Tuning a minibinder against a bacterial alpha/beta hydrolase

Target hydrolase: MSDQTTQFAGLKAMHNSAVLLSEGGQPVVLMPGFGFTAGGQAQTMDLLLVPFAHSGYVTRLFFAQQIPGRGANWKDYRIVERNWWAPSWNHVPATLQWTKMLLAHLRAVE

Starting minibinder: SIEGVNLLLESEKARVGFWEYEGDALIFAVDLKNMNLVYIGHIPAEKVKEIEKLVKKAKDESFEKIAEKLLKKIQ

Predicted complex (target, then binder):
Amino acid sequence: MSDQTTQFAGLKAMHNSAVLLSEGGQPVVLMPGFGFTAGGQAQTMDLLLVPFAHSGYVTRLFFAQQIPGRGANWKDYRIVERNWWAPSWNHVPATLQWTKMLLAHLRAVE
Amino acid sequence: SIEGVNLLLESEKARVGFWEYEGDALIFAVDLKNMNLVYIGHIPAEKVKEIEKLVKKAKDESFEKIAEKLLKKIQ
């Protein structure tokens, strides 16, 4: 498991606007304007990666908005003084590099 | 330095690569004009050679064209 400085640097090198924030003493990564595919459609929105346990998941990816017709059981959460949405998506381990963890989570809505 | 990344193309406009995860290749592209990462989708890892051929043939195209071709190929 690499330290958070190394893991954040990897994300920032690929998504220059990424920001490392803190919630309850734990790192979270804001990725403004992140691009991805959902249901064959290009999507762009702010994402928040929580690379540690949250809301009963060992890691979780949060979206600025729900994505109609993709992902299951969307719920909203308040993190870093902002509202986020996340679908149910298990089995993305905290031991992954954060760049890989992000992509593994995006499969939930592709 | 990003451990474990597999690079398929680096042109003046786009960097295309993948991560292997659970037998799949998770395909991404970086728009080198603004350094924005885009997640495209996944394919079985053994099919990566087809993706590599496609992106190398498209090396001089815009980021948007490369991303569109990738998405159509993996659907």

The site on the target includes a strand from Phe34 to Thr37, a helix bearing Lys100, Leu103 and Arg107, the nearby Glu110, and the stretch around Met14. The 75-residue binder meets it mainly with its strands. Every structure and binding outcome here comes from computer prediction rather than measurement. Each round mutates the working design, meaning the best one so far.

How does W19H+H42E affect complex formation? Binder Trp19, in the second strand, rests against target Gln97, Thr99, Lys100 and Leu103, while binder His42, in the fourth, hydrogen-bonds to target Arg107 and Glu110.

Complex formation is predicted to be strongly disfavoured, and the pair is dropped. The variant cannot be placed reliably on the target, and this round alone cannot apportion the blame.

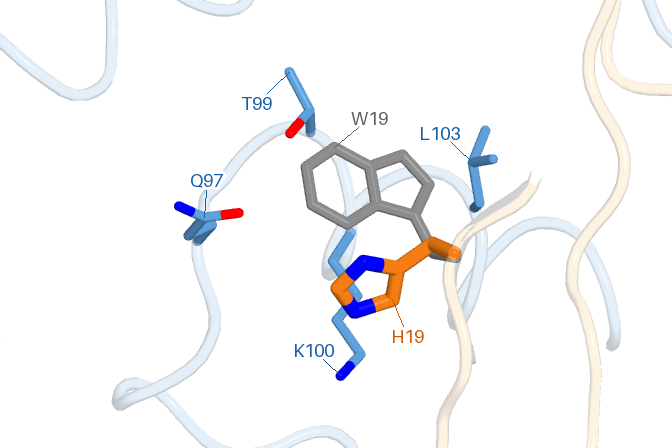
W19H laid onto the earlier pose, with the old side chain gray, the new one orange, and target Gln97, Thr99, Lys100 and Leu103 blue. Each close-up shows one of several predicted models, with close polar atoms joined by dashes; the discussion ignores those that don't recur across predictions.

Does L26Q damage binding? Binder Leu26, in the third strand, lies against target Leu103 and Arg107.

It does; predicted binding suffers badly, so leucine stays. Glutamine touches both residues and hydrogen-bonds to the backbone of target Leu103, but backbone hydrogen bonds involving target Gln97 and Lys100 disappear elsewhere. A polar amide probably suits this greasy patch poorly.

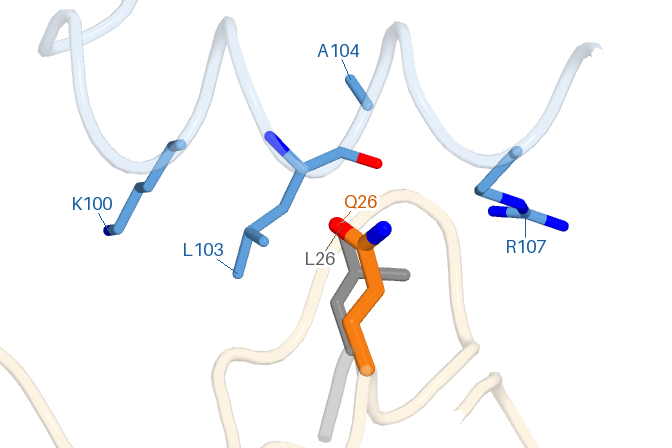
L26Q beside target Leu103, Ala104 and Arg107.

Does the Y39F variant gain or lose affinity? Binder Tyr39, in the fourth strand, pairs its backbone with target Gly35 and Thr37, touches target Phe36, Leu103 and Leu106, and hydrogen-bonds to target Glu110.

It loses a great deal of predicted affinity and is set aside. Phenylalanine keeps the backbone pairing and both leucine contacts, but gives up target Glu110 and Phe36. The hydroxyl therefore seems important, perhaps also for positioning the ring.

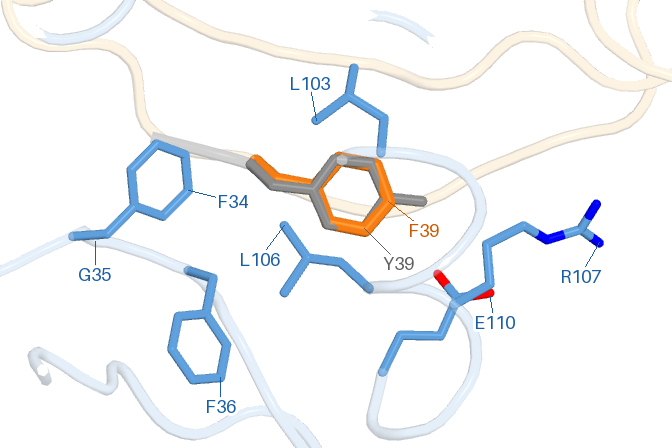
Y39F among target Phe36, Leu103, Leu106 and Glu110.

What happens to binding with H42E alone? Binder His42 leans on target Arg107 and Glu110 as well as hydrogen-bonding to them.

It likely goes down sharply, and histidine is retained. Again no dependable complex emerges, so this mutation could account for the first round without W19H. Repulsion from target Glu110 is possible, although there are no contacts to confirm it.

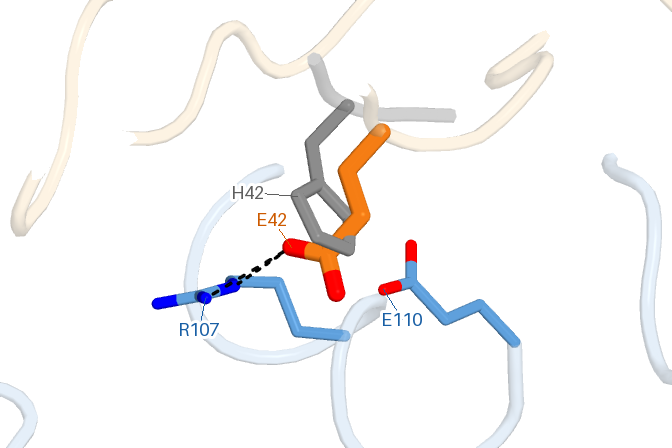
H42E with target Arg107 and Glu110.

What would you predict for complex formation after V38K? Binder Val38, in the fourth strand, touches target Gly35.

Complex formation is predicted to be favoured, and V38K enters the working design. Lysine touches the same glycine, while new hydrogen bonds link binder His42 to target Glu110 and binder Gln75 to target Gly40. The benefit may be indirect, since the local contact does not explain it.

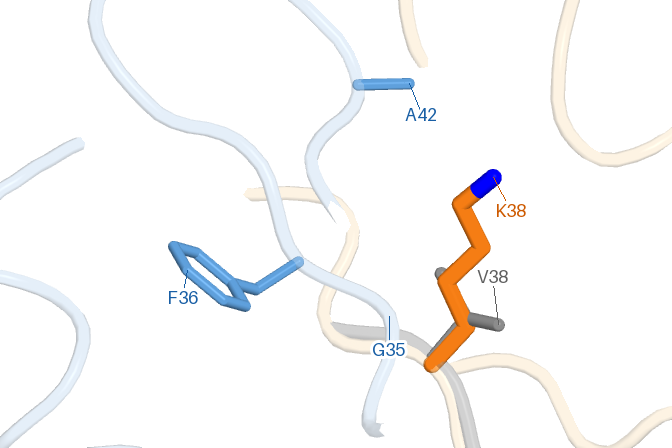
V38K near target Gly35 and Phe36.

Is L37M+K38S damaging to binding? Binder Leu37, also in the fourth strand, nestles among target Met14, His15 and Phe34, making backbone hydrogen bonds with the first two. Binder Lys38 touches target Gly35.

It isn't; predicted binding improves, and both mutations are carried forward. Methionine keeps leucine's contacts, reaches target Leu103 and adds a backbone bond with Gly35, which serine also touches. A longer, flexible side chain may fill the hydrophobic hollow better, but neither mutation is tested alone.

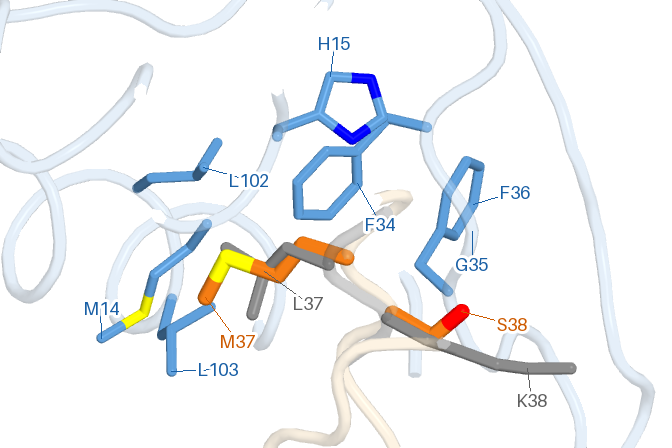
L37M+K38S with target Met14, His15, Phe34, Gly35 and Leu103.

Is affinity gained or lost with M37P? Binder Met37 makes backbone hydrogen bonds with target Met14, His15 and Gly35, and extends to target Phe34 and Leu103.

The variant loses predicted affinity, so methionine remains. Proline keeps the bond to target Gly35 but loses the other two and the Leu103 contact, and binder Met35 unpairs from target Asn16. Proline's rigid ring and missing amide hydrogen probably disturb this strand edge.

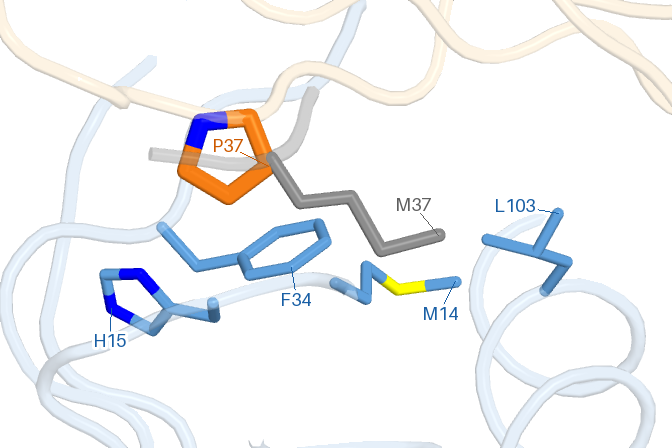
M37P facing target Met14, His15, Phe34 and Leu103.

What happens to binding in the W19V variant? Binder Trp19 spreads across target Gln97, Thr99, Lys100 and Leu103.

It likely goes up, and W19V joins the working design. Valine touches only target Lys100 and Leu103, but binder Glu3, Val5 and Arg15 now settle against target Gln97, Thr99 and Met14, respectively. A compact residue well suited to strands may let its neighbours approach more closely.

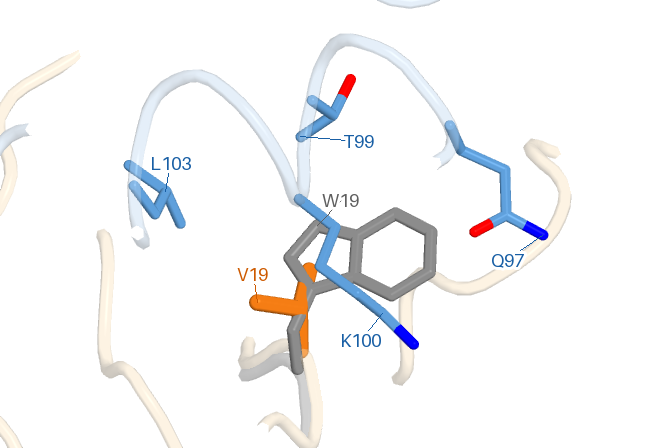
W19V against target Gln97, Thr99, Lys100 and Leu103.

What does Q75L do to complex formation? Gln75, the binder's last residue, only grazes target Gly40.

It is predicted to leave complex formation essentially unaffected and is not adopted. Leucine makes equally faint contact, so its hydrophobic surface probably finds little to cover.

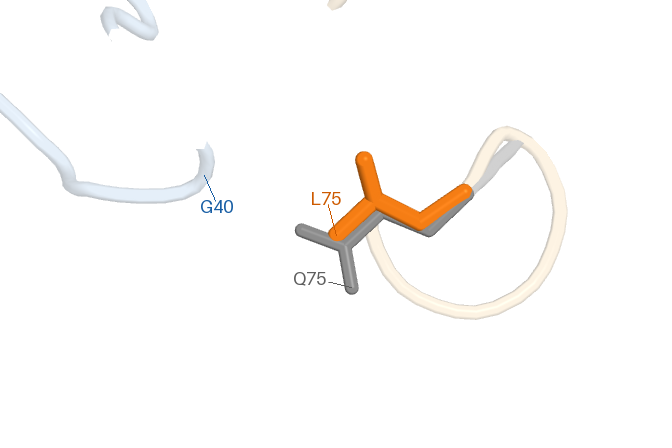
Q75L near target Gly40.

Does R15S+M35H harm binding? Binder Arg15, in the second strand, touches target Met14 and hydrogen-bonds to the backbone of target Ala13. Binder Met35, in the fourth, lies against target Asn16 and pairs with its backbone.

It doesn't; predicted binding is stable, and the working design stands. Serine has no lasting contact with the target, while histidine keeps both interactions with Asn16. Backbone pairing can plausibly tolerate different side chains here, though the two mutations could also offset each other.

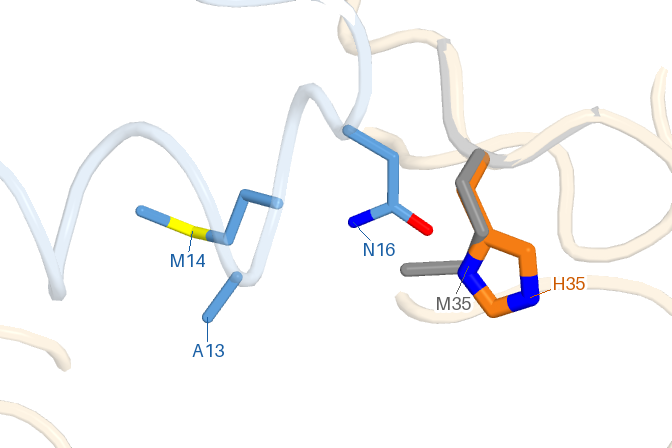
M35H with target Ala13, Met14 and Asn16.

Does S38T raise or lower affinity? Binder Ser38 sits against target Gly35.

Neither; predicted affinity is conserved, and serine stays. Threonine keeps that contact, although binder Ile40 loses its backbone bond to target Thr37. Every residue tried here touches the same glycine, suggesting that the contact needs no particular side chain.

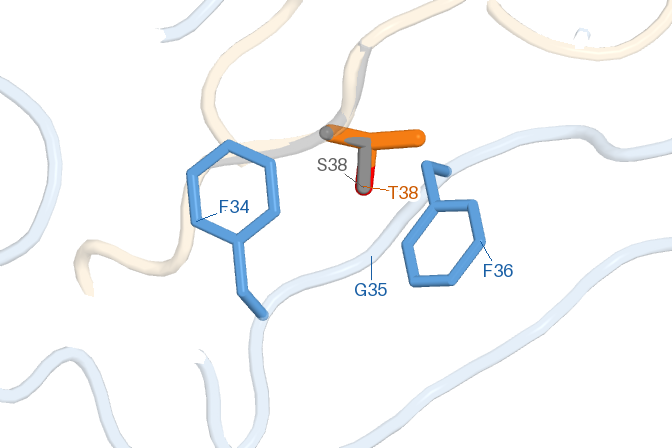
S38T alongside target Phe34, Gly35 and Phe36.

What becomes of binding with L26W+N36K? Binder Leu26 now contacts target Leu103, Ala104 and Arg107, and binder Asn36, in the fourth strand, touches target His15.

It likely falls steeply, and the pair is discarded. The binder shifts on the target, tryptophan misses Ala104, and lysine finds no steady partner. The bulky ring may crowd the helix, but the change at binder position 36 could also be responsible.

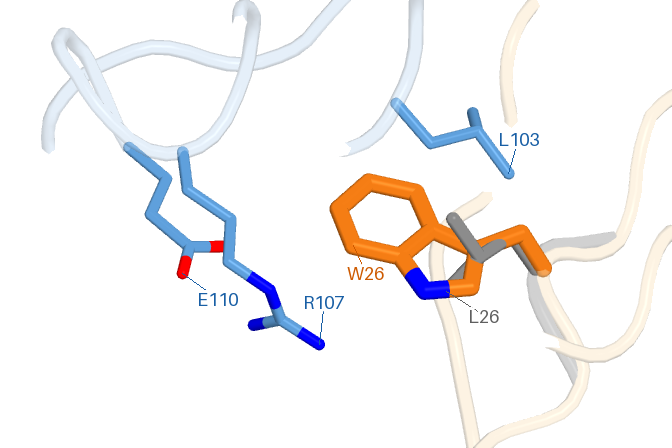
L26W with target Leu103, Arg107 and Glu110, the old binder laid onto the new pose.

How does complex formation respond to H42D? Binder His42 still hydrogen-bonds to target Arg107 and Glu110.

It is predicted to be about the same, so histidine is kept. Aspartate forms a salt bridge with target Arg107 while sitting near the like-charged Glu110, and attraction may balance repulsion. Negative charge alone thus cannot explain H42E; side-chain length or the intervening mutations may make the difference.

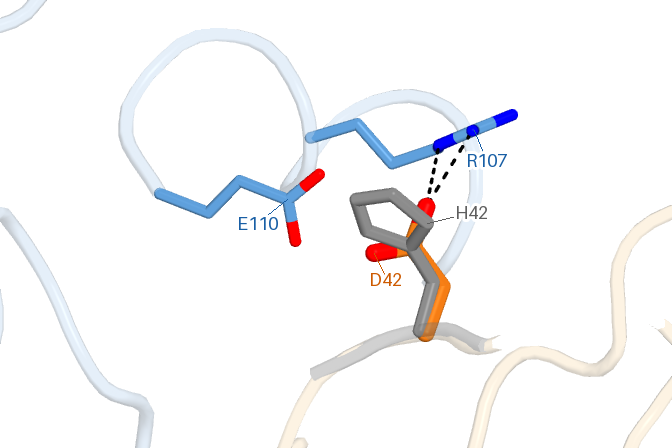
H42D beside target Arg107 and Glu110.

Does Q75H weaken binding? The binder's terminal Gln75 scarcely reaches target Gly40.

It doesn't; modelled binding holds steady, and the working design is unchanged. Histidine rests on target Thr37 and Glu110, but contacts made by a presumably mobile chain end may be worth little.

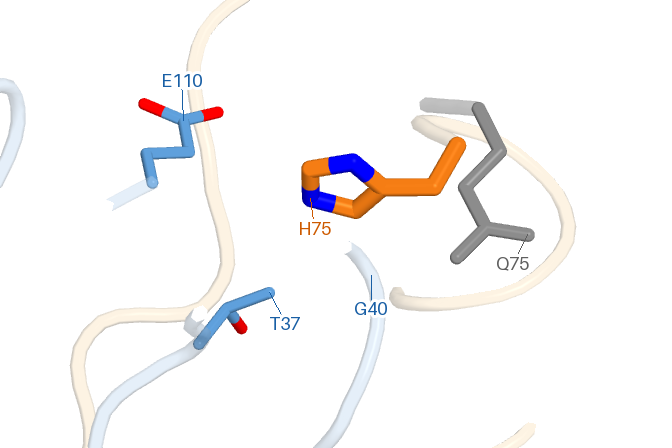
Q75H near target Thr37, Gly40 and Glu110.

Does the Y21V+L71Y variant gain or lose affinity? Binder Tyr21, in the second strand, hydrogen-bonds to the backbone of target His91 and touches target Leu96, Lys100 and Ala104. Binder Leu71, in the second helix, meets target Thr37.

Neither; computed affinity is much the same, and the pair is left out. Valine retains only target Lys100, whereas the new tyrosine keeps Thr37 and adds contact and a hydrogen bond with target Gly40. A gain at one position may mask a loss at the other.

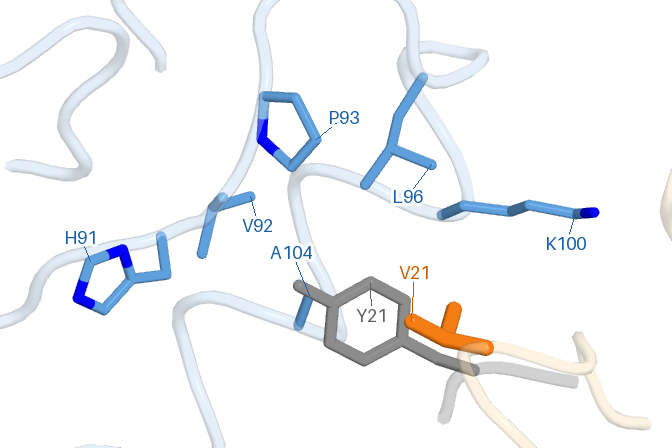
Y21V with target His91, Leu96, Lys100 and Ala104.

Where does binding go with E3D? Binder Glu3, in the opening loop, lies against target Gln97.

It likely stays put, and glutamate remains. The shorter aspartate just brushes Gln97, and binder Ile2 leaves target Met14, suggesting that these loop contacts contribute little.

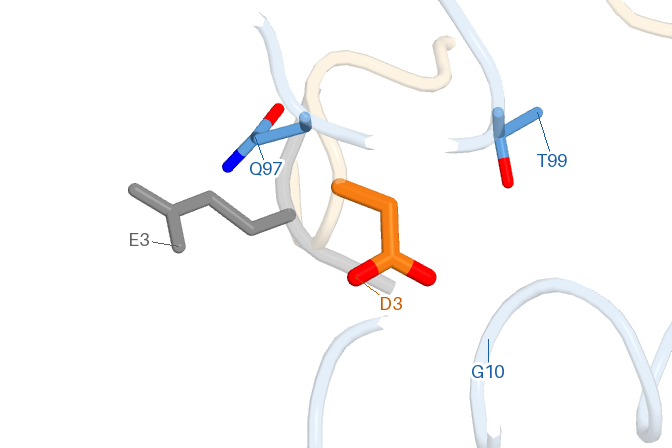
E3D near target Gly10, Gln97 and Thr99.

What effect does I2K have on complex formation? Binder Ile2, in the same loop, touches target Gly10 and Met14.

It is predicted to make little difference and is not taken up. Lysine holds no steady contact, and binder Glu3 parts from target Gln97, while binder Tyr39 gains a backbone bond to target Thr37. The loop again appears peripheral.

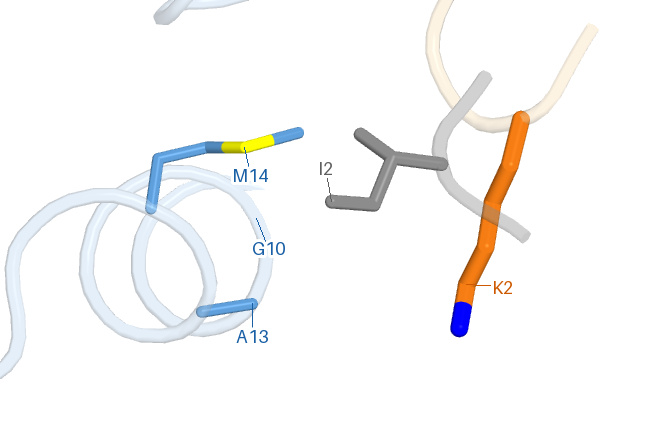
I2K with target Gly10, Ala13 and Met14.

Does V5L+F28I impair binding? Binder Val5, in the opening loop, touches target Thr99, and binder Phe28, in the third strand, spans target Met14 and Leu103.

It does; predicted binding suffers, and neither mutation is kept. Leucine leaves target Thr99 and only skims Met14, while isoleucine keeps both of the ring's partners. Binder Arg15 loses target Ala13 and Met14, and binder Val19 loses target Leu103. Packing probably loosens across this patch, through either mutation or both.

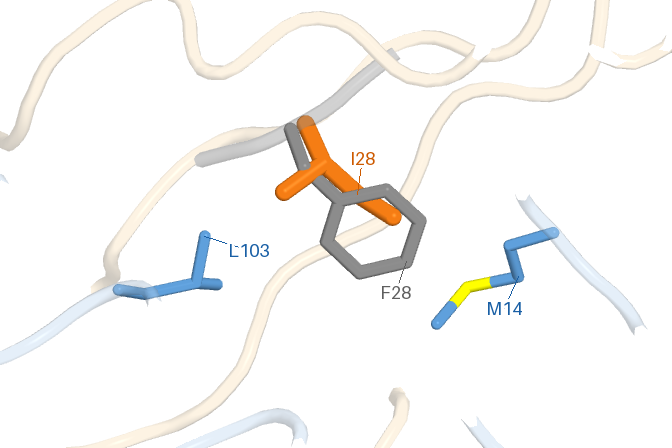
F28I against target Met14 and Leu103.

The best design overall carries W19V+L37M+V38S and is predicted, with a confidently modelled interface, to bind far better than the start.

Final minibinder: SIEGVNLLLESEKARVGFVEYEGDALIFAVDLKNMNMSYIGHIPAEKVKEIEKLVKKAKDESFEKIAEKLLKKIQ

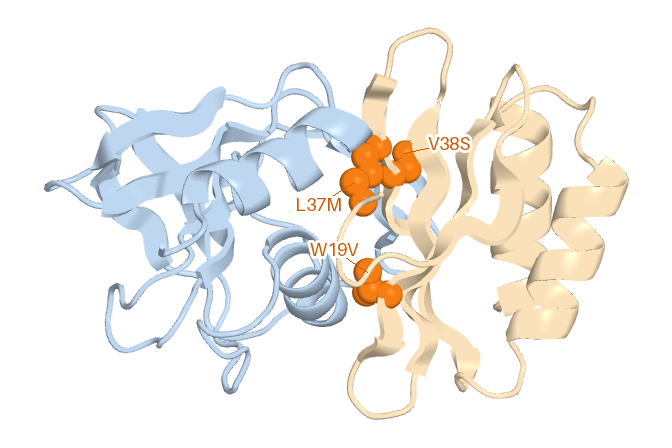
The final complex, with the target pale blue, the binder pale orange and the side chains that differ from the start as orange spheres.

Against this target, the predictions favour a binder whose fourth strand pairs with the backbone of target Gly35 and Thr37, while hydrophobic side chains cover target Met14 and Leu103. The clearest preferences are tyrosine at binder position 39, whose hydroxyl can reach target Glu110, and a medium-sized nonpolar residue, leucine, at 26. Compact valine is preferred to tryptophan at 19. Methionine at 37 with serine at 38, and phenylalanine at 28, also look favourable, although that evidence rests mainly on paired mutations. Binder position 42 accepts histidine or aspartate, both of which engage target Arg107.

In the binder, the predictions argue against proline at 37, phenylalanine at 39, glutamine and possibly tryptophan at 26, and glutamate at 42, at least in the starting context. Binder positions 2, 3 and 75 tolerate the mutations tried, so predicted binding appears to depend much more on the central strands than on the chain ends.